The starting design was a nanobody modelled against a largely helical surface of a DUF1311 domain-containing protein from Pseudomonas. All structures and binding effects described here were computed rather than measured, and may be mistaken.

Target sequence: MPINESTNPYVANSDAIKHCQALFLEADRLSDQAYSVLDEPFSSQTMLKFSLAKKCADEKYRQAWQAWLLARENAQ

Starting nanobody: QVQLVESGGGLVQPGGSLRLSCVASGFTLSDPGYIFYGWFRQAPGKEREGLSLIVADSSGATSYSDSVKGRFTISRDNAKNTVYLQMNSLKPEDTAVYYCVANANTLTSSNNYWGQGTQVTVSS

The two are predicted to dock like this:
Amino acid sequence: MPINESTNPYVANSDAIKHCQALFLEADRLSDQAYSVLDEPFSSQTMLKFSLAKKCADEKYRQAWQAWLLARENAQ
Amino acid sequence: QVQLVESGGGLVQPGGSLRLSCVASGFTLSDPGYIFYGWFRQAPGKEREGLSLIVADSSGATSYSDSVKGRFTISRDNAKNTVYLQMNSLKPEDTAVYYCVANANTLTSSNNYWGQGTQVTVSS
Repeated sequence: MPINESTNPYVANSDAIKHCQALFLEADRLSDQAYSVLDEPFSSQTMLKFSLAKKCADEKYRQAWQAWLLARENAQ
Repeated sequence: QVQLVESGGGLVQPGGSLRLSCVASGFTLSDPGYIFYGWFRQAPGKEREGLSLIVADSSGATSYSDSVKGRFTISRDNAKNTVYLQMNSLKPEDTAVYYCVANANTLTSSNNYWGQGTQVTVSS
């Protein structure tokens, strides 16, 4: 992932970029929650919990990247 | 067509070892549409029991049930499109049909794809 002021989704200088930053931070939080499920002994219940939690995190990352791409496109 | 085929089961003495293989076709193990791969088993007259999973992403994180932790190891080889279960220190209570599972990501639910199973019998 290229990291500089104009391409770093965690560095915000506008309302659109701040929105993207918030989405990435929430995605990171959801991912941490999903992986914490794996600290429990595996069972059919933890399988379901992890699957749903990971899916939510992955969807949030997709939303964050889409919003960031739109924010970059509109800044040009 | 998504398909999982288990092999490597058989008859083994208590304390012995077996390595199960689960070959995937119709998708690759690195496909981002999958969340995890895992192993379950079912003994006659018992409920299906989850044993282990390995996360499909590059983290390769694993989880084990208390019944097999320390004795069983899940792994995968993306180049061979295969998931493995190494089973050591086998006991008669490990006798069961062992199933491979792949969990695919959907917008509204999780879909599990199951193999046909392979029999493991641990007996003197």

Residues are numbered sequentially along each chain, not by an antibody scheme. In the binder's CDR1, I35 rested on target F50, S51 and K54, and F36 on target M47 and F50. In CDR2, L53 met target L38 and F42, while V55, S59 and A61 gathered around target Y35. Binder D57 hydrogen-bonded to that tyrosine and formed a salt bridge with target K54. Framework residues F40, S63, Y64 and D66 held the target's E40–F42 loop, and CDR3 reached target S51 and K55. This design began as the current lead.

The first design combined L53→I and T106→E, and predicted binding was unchanged. Isoleucine kept the leucine's contact with target F42 and exchanged L38 for F50, apparently an even trade of hydrophobic partners. Binder residue 106 hydrogen-bonded to target K55 through its backbone, which glutamate could do just as threonine had.

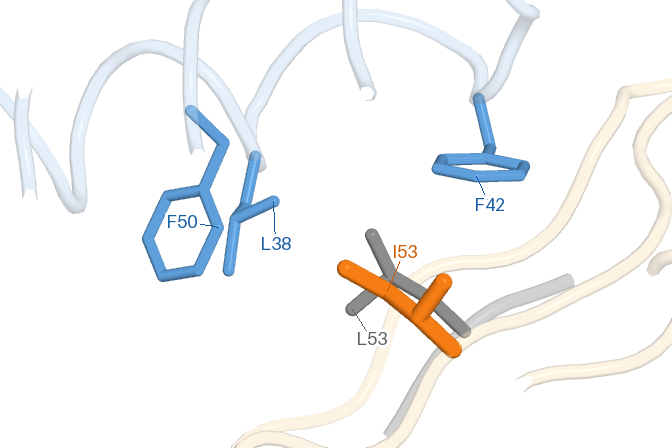
L53→I beside target L38, F42 and F50, with the old side chain in gray, the new one in orange and target residues in blue. These views use one predicted model apiece and draw its polar contacts as dashes; only those that persist from model to model count as bonds in the text.

S110→Y in CDR3 was predicted to be harmless. Tyrosine preserved the serine's hydrogen bond to target S51 and also leaned against that residue, but the added bulk brought no evident advantage. As with any tie, the current lead stayed in place.

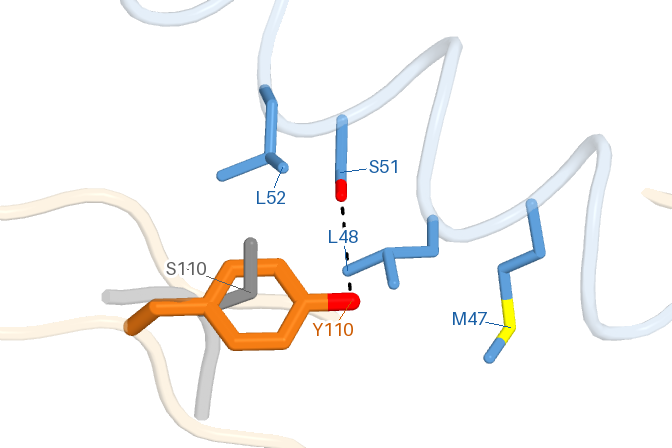
S110→Y with target M47, L48, S51 and L52.

With I35→N and A61→F together, predicted affinity decreased. The variant could not be placed reliably on the target, so its contacts were unknown. A polar amide may have suited the neighborhood of target F50 poorly, or a phenyl ring may have crowded target Y35 where alanine had fitted. Neither mutation could be blamed individually.

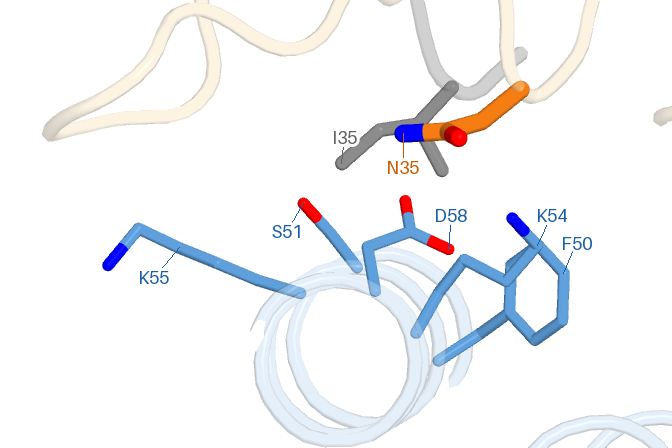
I35→N among target F50, S51, K54, K55 and D58.

L107→Y left predicted binding unchanged. Both side chains only grazed target K55 and E59, which suggests that this CDR3 position lay at the rim, with room for a ring. Elsewhere, binder I35 lost its contact with target S51 at no apparent cost.

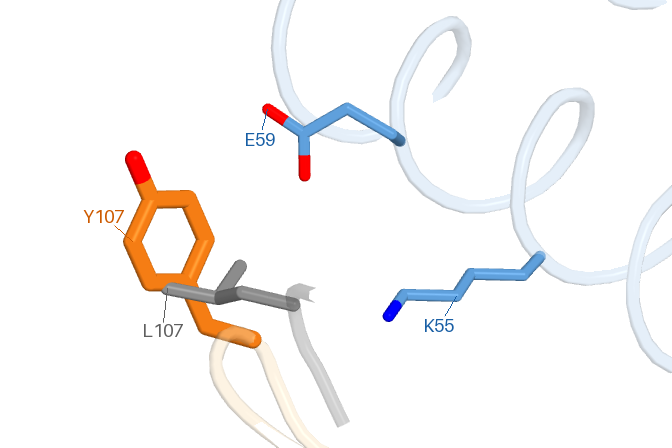
L107→Y near target K55 and E59.

Predicted binding was weaker with D57→I. Aspartate had accepted a hydrogen bond from target Y35 and paired with the positive charge of target K54, and a hydrocarbon side chain can do neither. That loss is a likely explanation, although the variant's modelled position was too uncertain to confirm it.

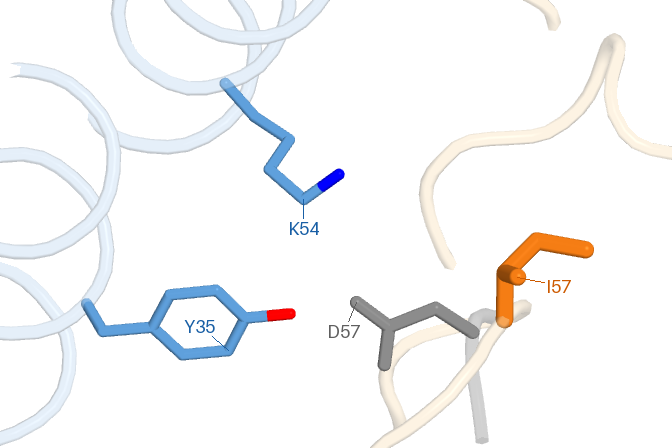
D57→I with target Y35 and K54.

With V55→T in CDR2, predicted affinity increased. Threonine has nearly the shape of valine, with a hydroxyl in place of one methyl, and it lay against the same target residues, Y35 and F50. The new contacts arose in the framework, where binder F40 reached target S44 and binder S63 reached target F42, while binder I35 let go of target S51. The nanobody may have settled more closely around the target's loop. This design became the current lead, carrying T55 forward.

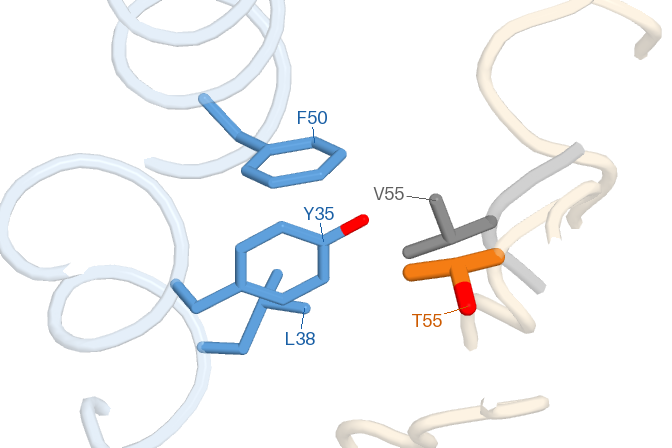
V55→T beside target Y35, L38 and F50.

N112→G was predicted to be harmful. Asparagine had only brushed target M47, and glycine made no lasting contact; binder S63 also lost its packing against target F42. Because glycine gives the backbone extra freedom, a looser CDR3 may have mattered more than the faint contact that disappeared.

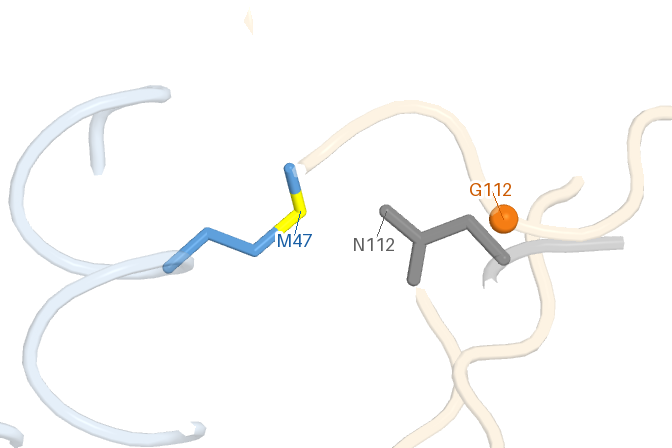
N112→G near target M47.

At the neighboring position, N111→I made no difference to predicted affinity. Neither side chain engaged the target consistently, so the added hydrophobic surface presumably had no partner there to be buried against.

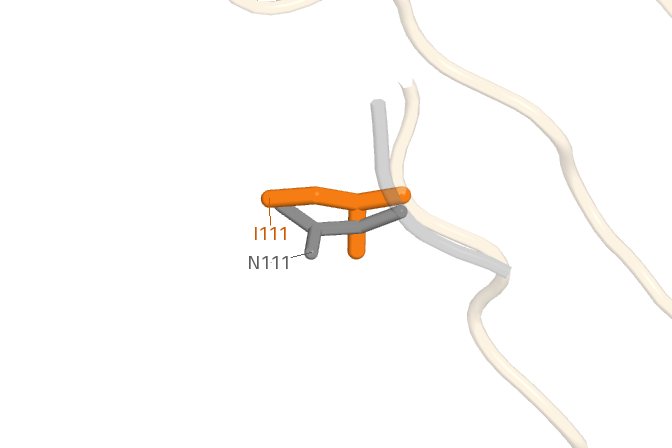
N111→I, with no target residue close enough to be drawn.

The next design paired A104→L with S110→T, and predicted binding was stronger. Binder residue 104 had no stable contact with the target before or after. At 110, serine had by now only a light touch on target S51, and threonine skimmed both S51 and K55. These contacts did not explain the gain. Larger side chains might have steadied CDR3, but neither mutation was tested alone. Both were kept in the current lead.

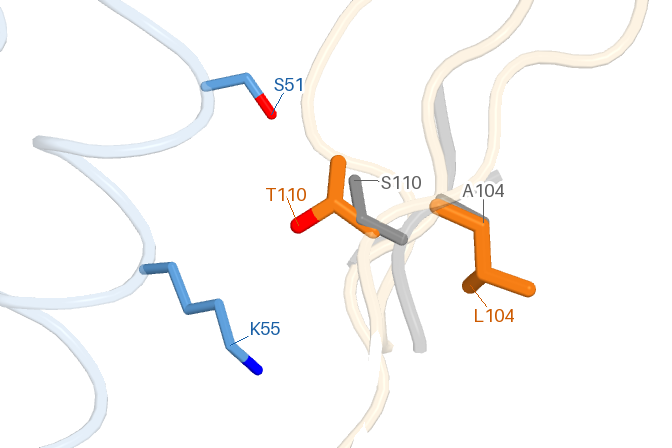
A104→L and S110→T with target S51 and K55.

L107→Q was predicted to be harmless. In the current lead, the leucine rested against target R62. With glutamine, that packing gave way to a hydrogen bond from the binder's backbone to target K55. The exchange appeared to balance out, and leucine was retained.

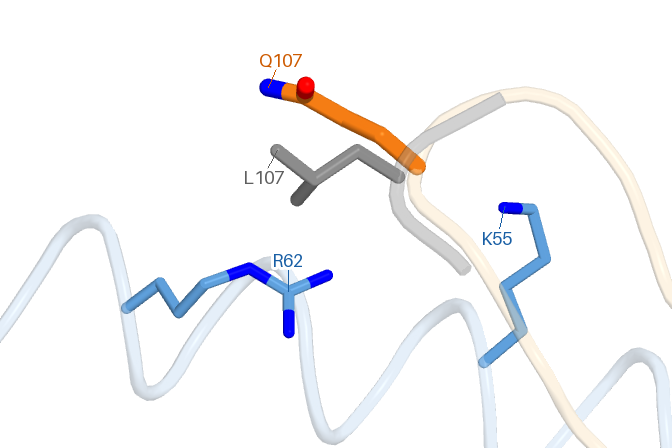
L107→Q near target K55 and R62.

Predicted affinity decreased sharply with T55→Y. Threonine had nestled against the rings of target Y35 and F50, whereas the tyrosine variant yielded no dependable arrangement of the complex. A site that accommodated valine and threonine probably lacked room for a large aromatic side chain.

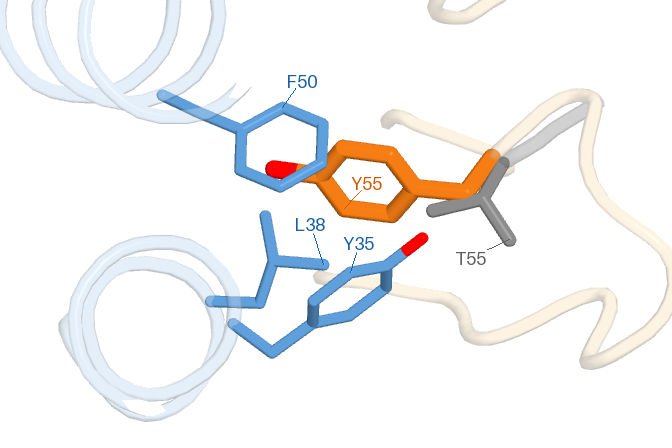
T55→Y, laid onto the earlier design's pose, with target Y35, L38 and F50.

F36→L in CDR1 reduced predicted binding. Phenylalanine had covered target M47, F50 and S51, while the smaller leucine reached only M47 and F50. Other contacts shifted too: binder F40 lost target F42 and S44, binder L53 moved from target L38 to T46 and M47, and binder I35 picked up target S51. The flat ring may have helped seat the whole binding face, a job that a hydrophobic side chain of another shape did less well.

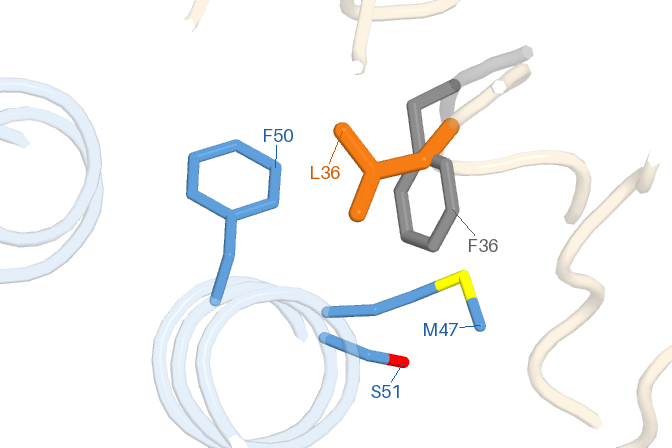
F36→L against target M47, F50 and S51.

When T108→S and S109→R were made together, predicted binding was unchanged. The original residues had made only glancing contact with target K55, and neither replacement held on to the target. The backbone hydrogen bond from binder T106 to target K55 also disappeared, suggesting that this edge of the interface was forgiving.

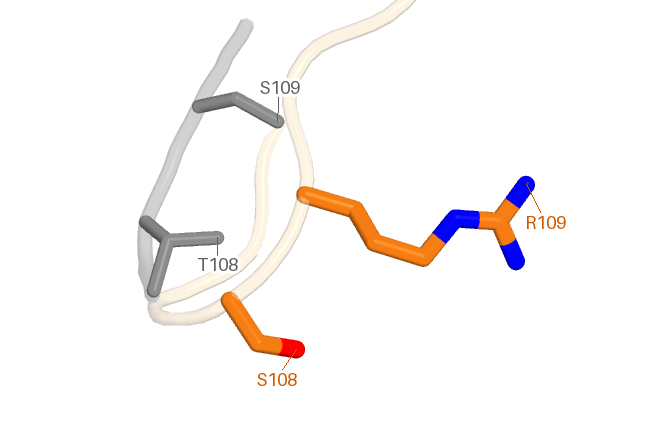
T108→S and S109→R, with no target residue near enough to show.

S59→M gave weaker predicted binding. Serine had scarcely reached target Y35, while methionine packed against it, so the contacts alone did not account for the result. Confining a long, flexible side chain may have cost more than the packing returned.

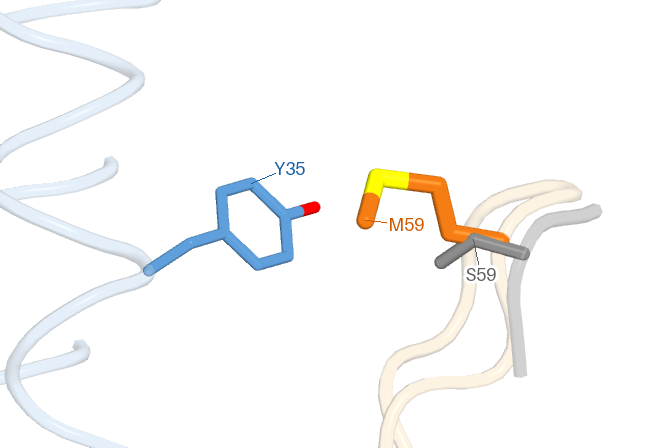
S59→M beside target Y35.

Predicted affinity held steady with T62→E. Threonine and glutamate each made only marginal contact with target L38. The new negative charge probably faced solvent, where it had little to gain or disturb.

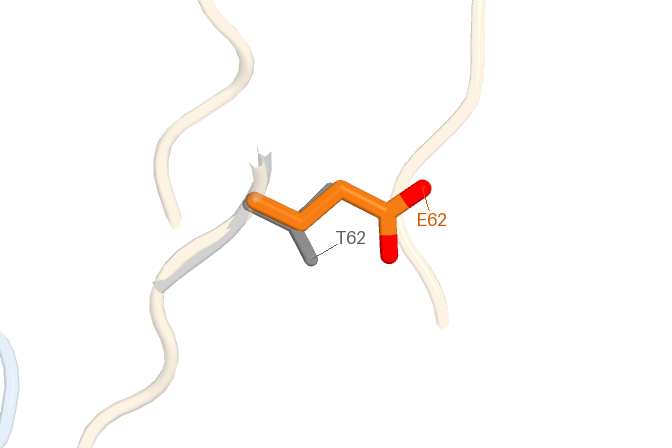
T62→E, shown without target residues because none is close enough.

The combination of N103→R and L107→P was predicted to be very harmful. Binder N103 had hydrogen-bonded to target S51 and L107 had lain against target R62, but the variant had no trustworthy placement from which to read new contacts. Arginine may have been too long for the asparagine's site, or proline may have distorted CDR3. Earlier tolerance of tyrosine and glutamine at 107 did not clear proline, which constrains the backbone as they do not.

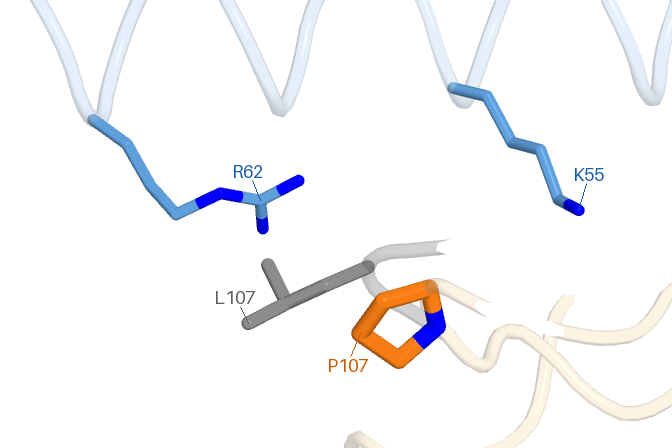
L107→P near target K55 and R62.

D57→R greatly reduced predicted binding. In the current lead, aspartate still hydrogen-bonded to target Y35; with arginine, no clear binding geometry emerged. A long, positive side chain would be a poor substitute for a short hydrogen-bond acceptor and might be repelled by target K54. Together with the isoleucine result, this suggested a preference for a small acidic residue.

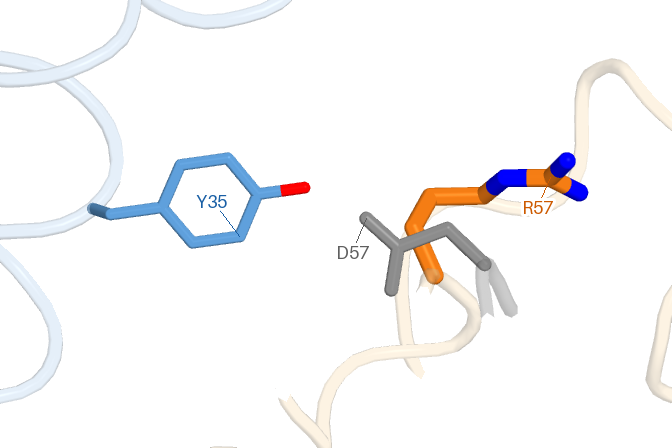
D57→R beside target Y35.

With F36→W and T55→P, predicted binding was much weaker. Locally little seemed amiss: tryptophan lay on target M47 and F50 and hydrogen-bonded to S51, and proline kept the contacts with target Y35 and F50. Binder L53 even gained target M47 and F50, and binder D57 recovered its salt bridge to target K54. However, binder F40 lost target F42 and S44, and binder S63 lost its hydrogen bond to the backbone of target E40. A poorer grip around that loop may have outweighed the gains, though the mutations' effects could not be separated.

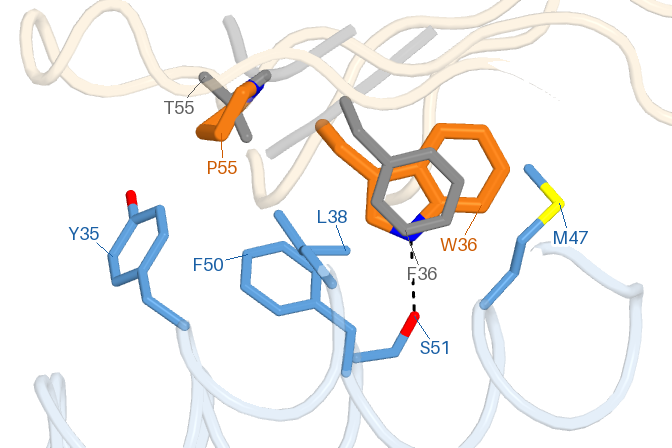
F36→W and T55→P with target Y35, L38, M47, F50 and S51.

I35→P in CDR1 improved predicted binding. Isoleucine had packed against target F50 and K54, whereas proline merely brushed K54. Elsewhere, the backbone of binder L107 gained a hydrogen bond to target K55. Since direct contact at position 35 shrank, proline may have helped by stiffening CDR1 in a suitable shape, which the asparagine tried earlier would not have done. The mutation was kept.

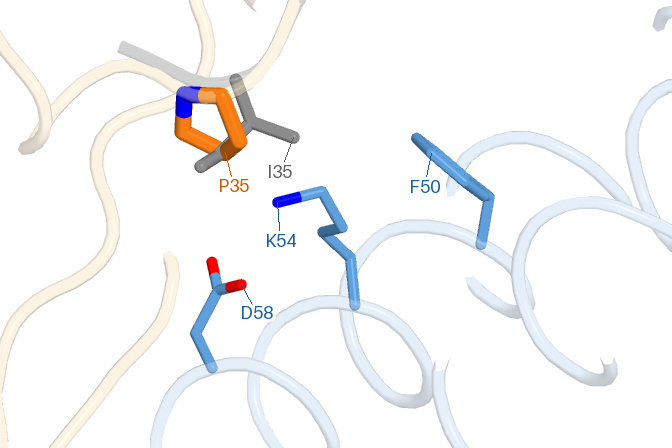
I35→P near target F50, K54 and D58.

That design was the best overall. It carried I35→P, V55→T, A104→L and S110→T, and its predicted binding was much stronger than that of the starting design, with a confidently modelled interface.

Final nanobody: QVQLVESGGGLVQPGGSLRLSCVASGFTLSDPGYPFYGWFRQAPGKEREGLSLITADSSGATSYSDSVKGRFTISRDNAKNTVYLQMNSLKPEDTAVYYCVANLNTLTSTNNYWGQGTQVTVSS

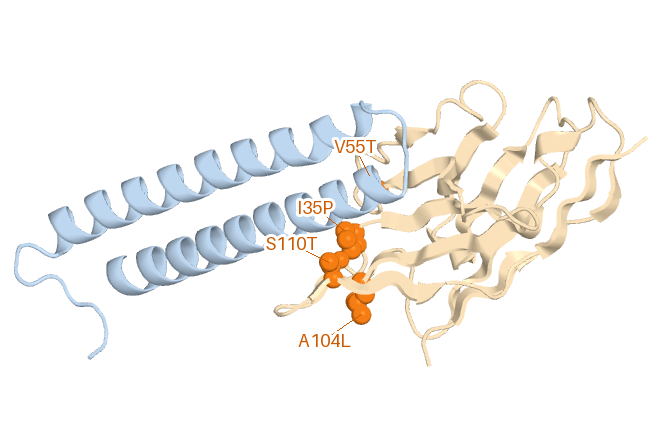
The whole final complex, with the target in pale blue, the binder in pale orange and side chains that differ from the start as orange spheres.

Against this target, the predictions favored a binder that covered the hydrophobic surface formed by target Y35, L38, F42, M47 and F50 with closely sized side chains. On the binder, that meant phenylalanine at 36, leucine or isoleucine at 53 and a compact threonine at 55. Around target Y35, they favored aspartate at binder position 57 to accept a hydrogen bond, and serine over methionine at 59.

The favored designs also kept the framework against the target's loop, with binder F40 and S63 packed on target F42, binder D66 on target P41, and binder S63 and Y64 hydrogen-bonded to the target's backbone. Several designs with weaker predicted binding had lost part of this grip. CDR3 met target K55 largely through its backbone and tolerated varied side chains from 106 to 111. Proline at 35, and leucine at 104 together with threonine at 110, were favored despite little direct contact, possibly for their effect on loop shape.

The predictions argued against a bulky ring at binder position 55, a hydrophobic or positive residue at 57, leucine at 36 and glycine at 112. They also disfavored I35→N with A61→F, N103→R with L107→P, and F36→W with T55→P, each judged only as a pair. Overall, they favored preserving the fit of the whole binding face over adding contacts at any single position.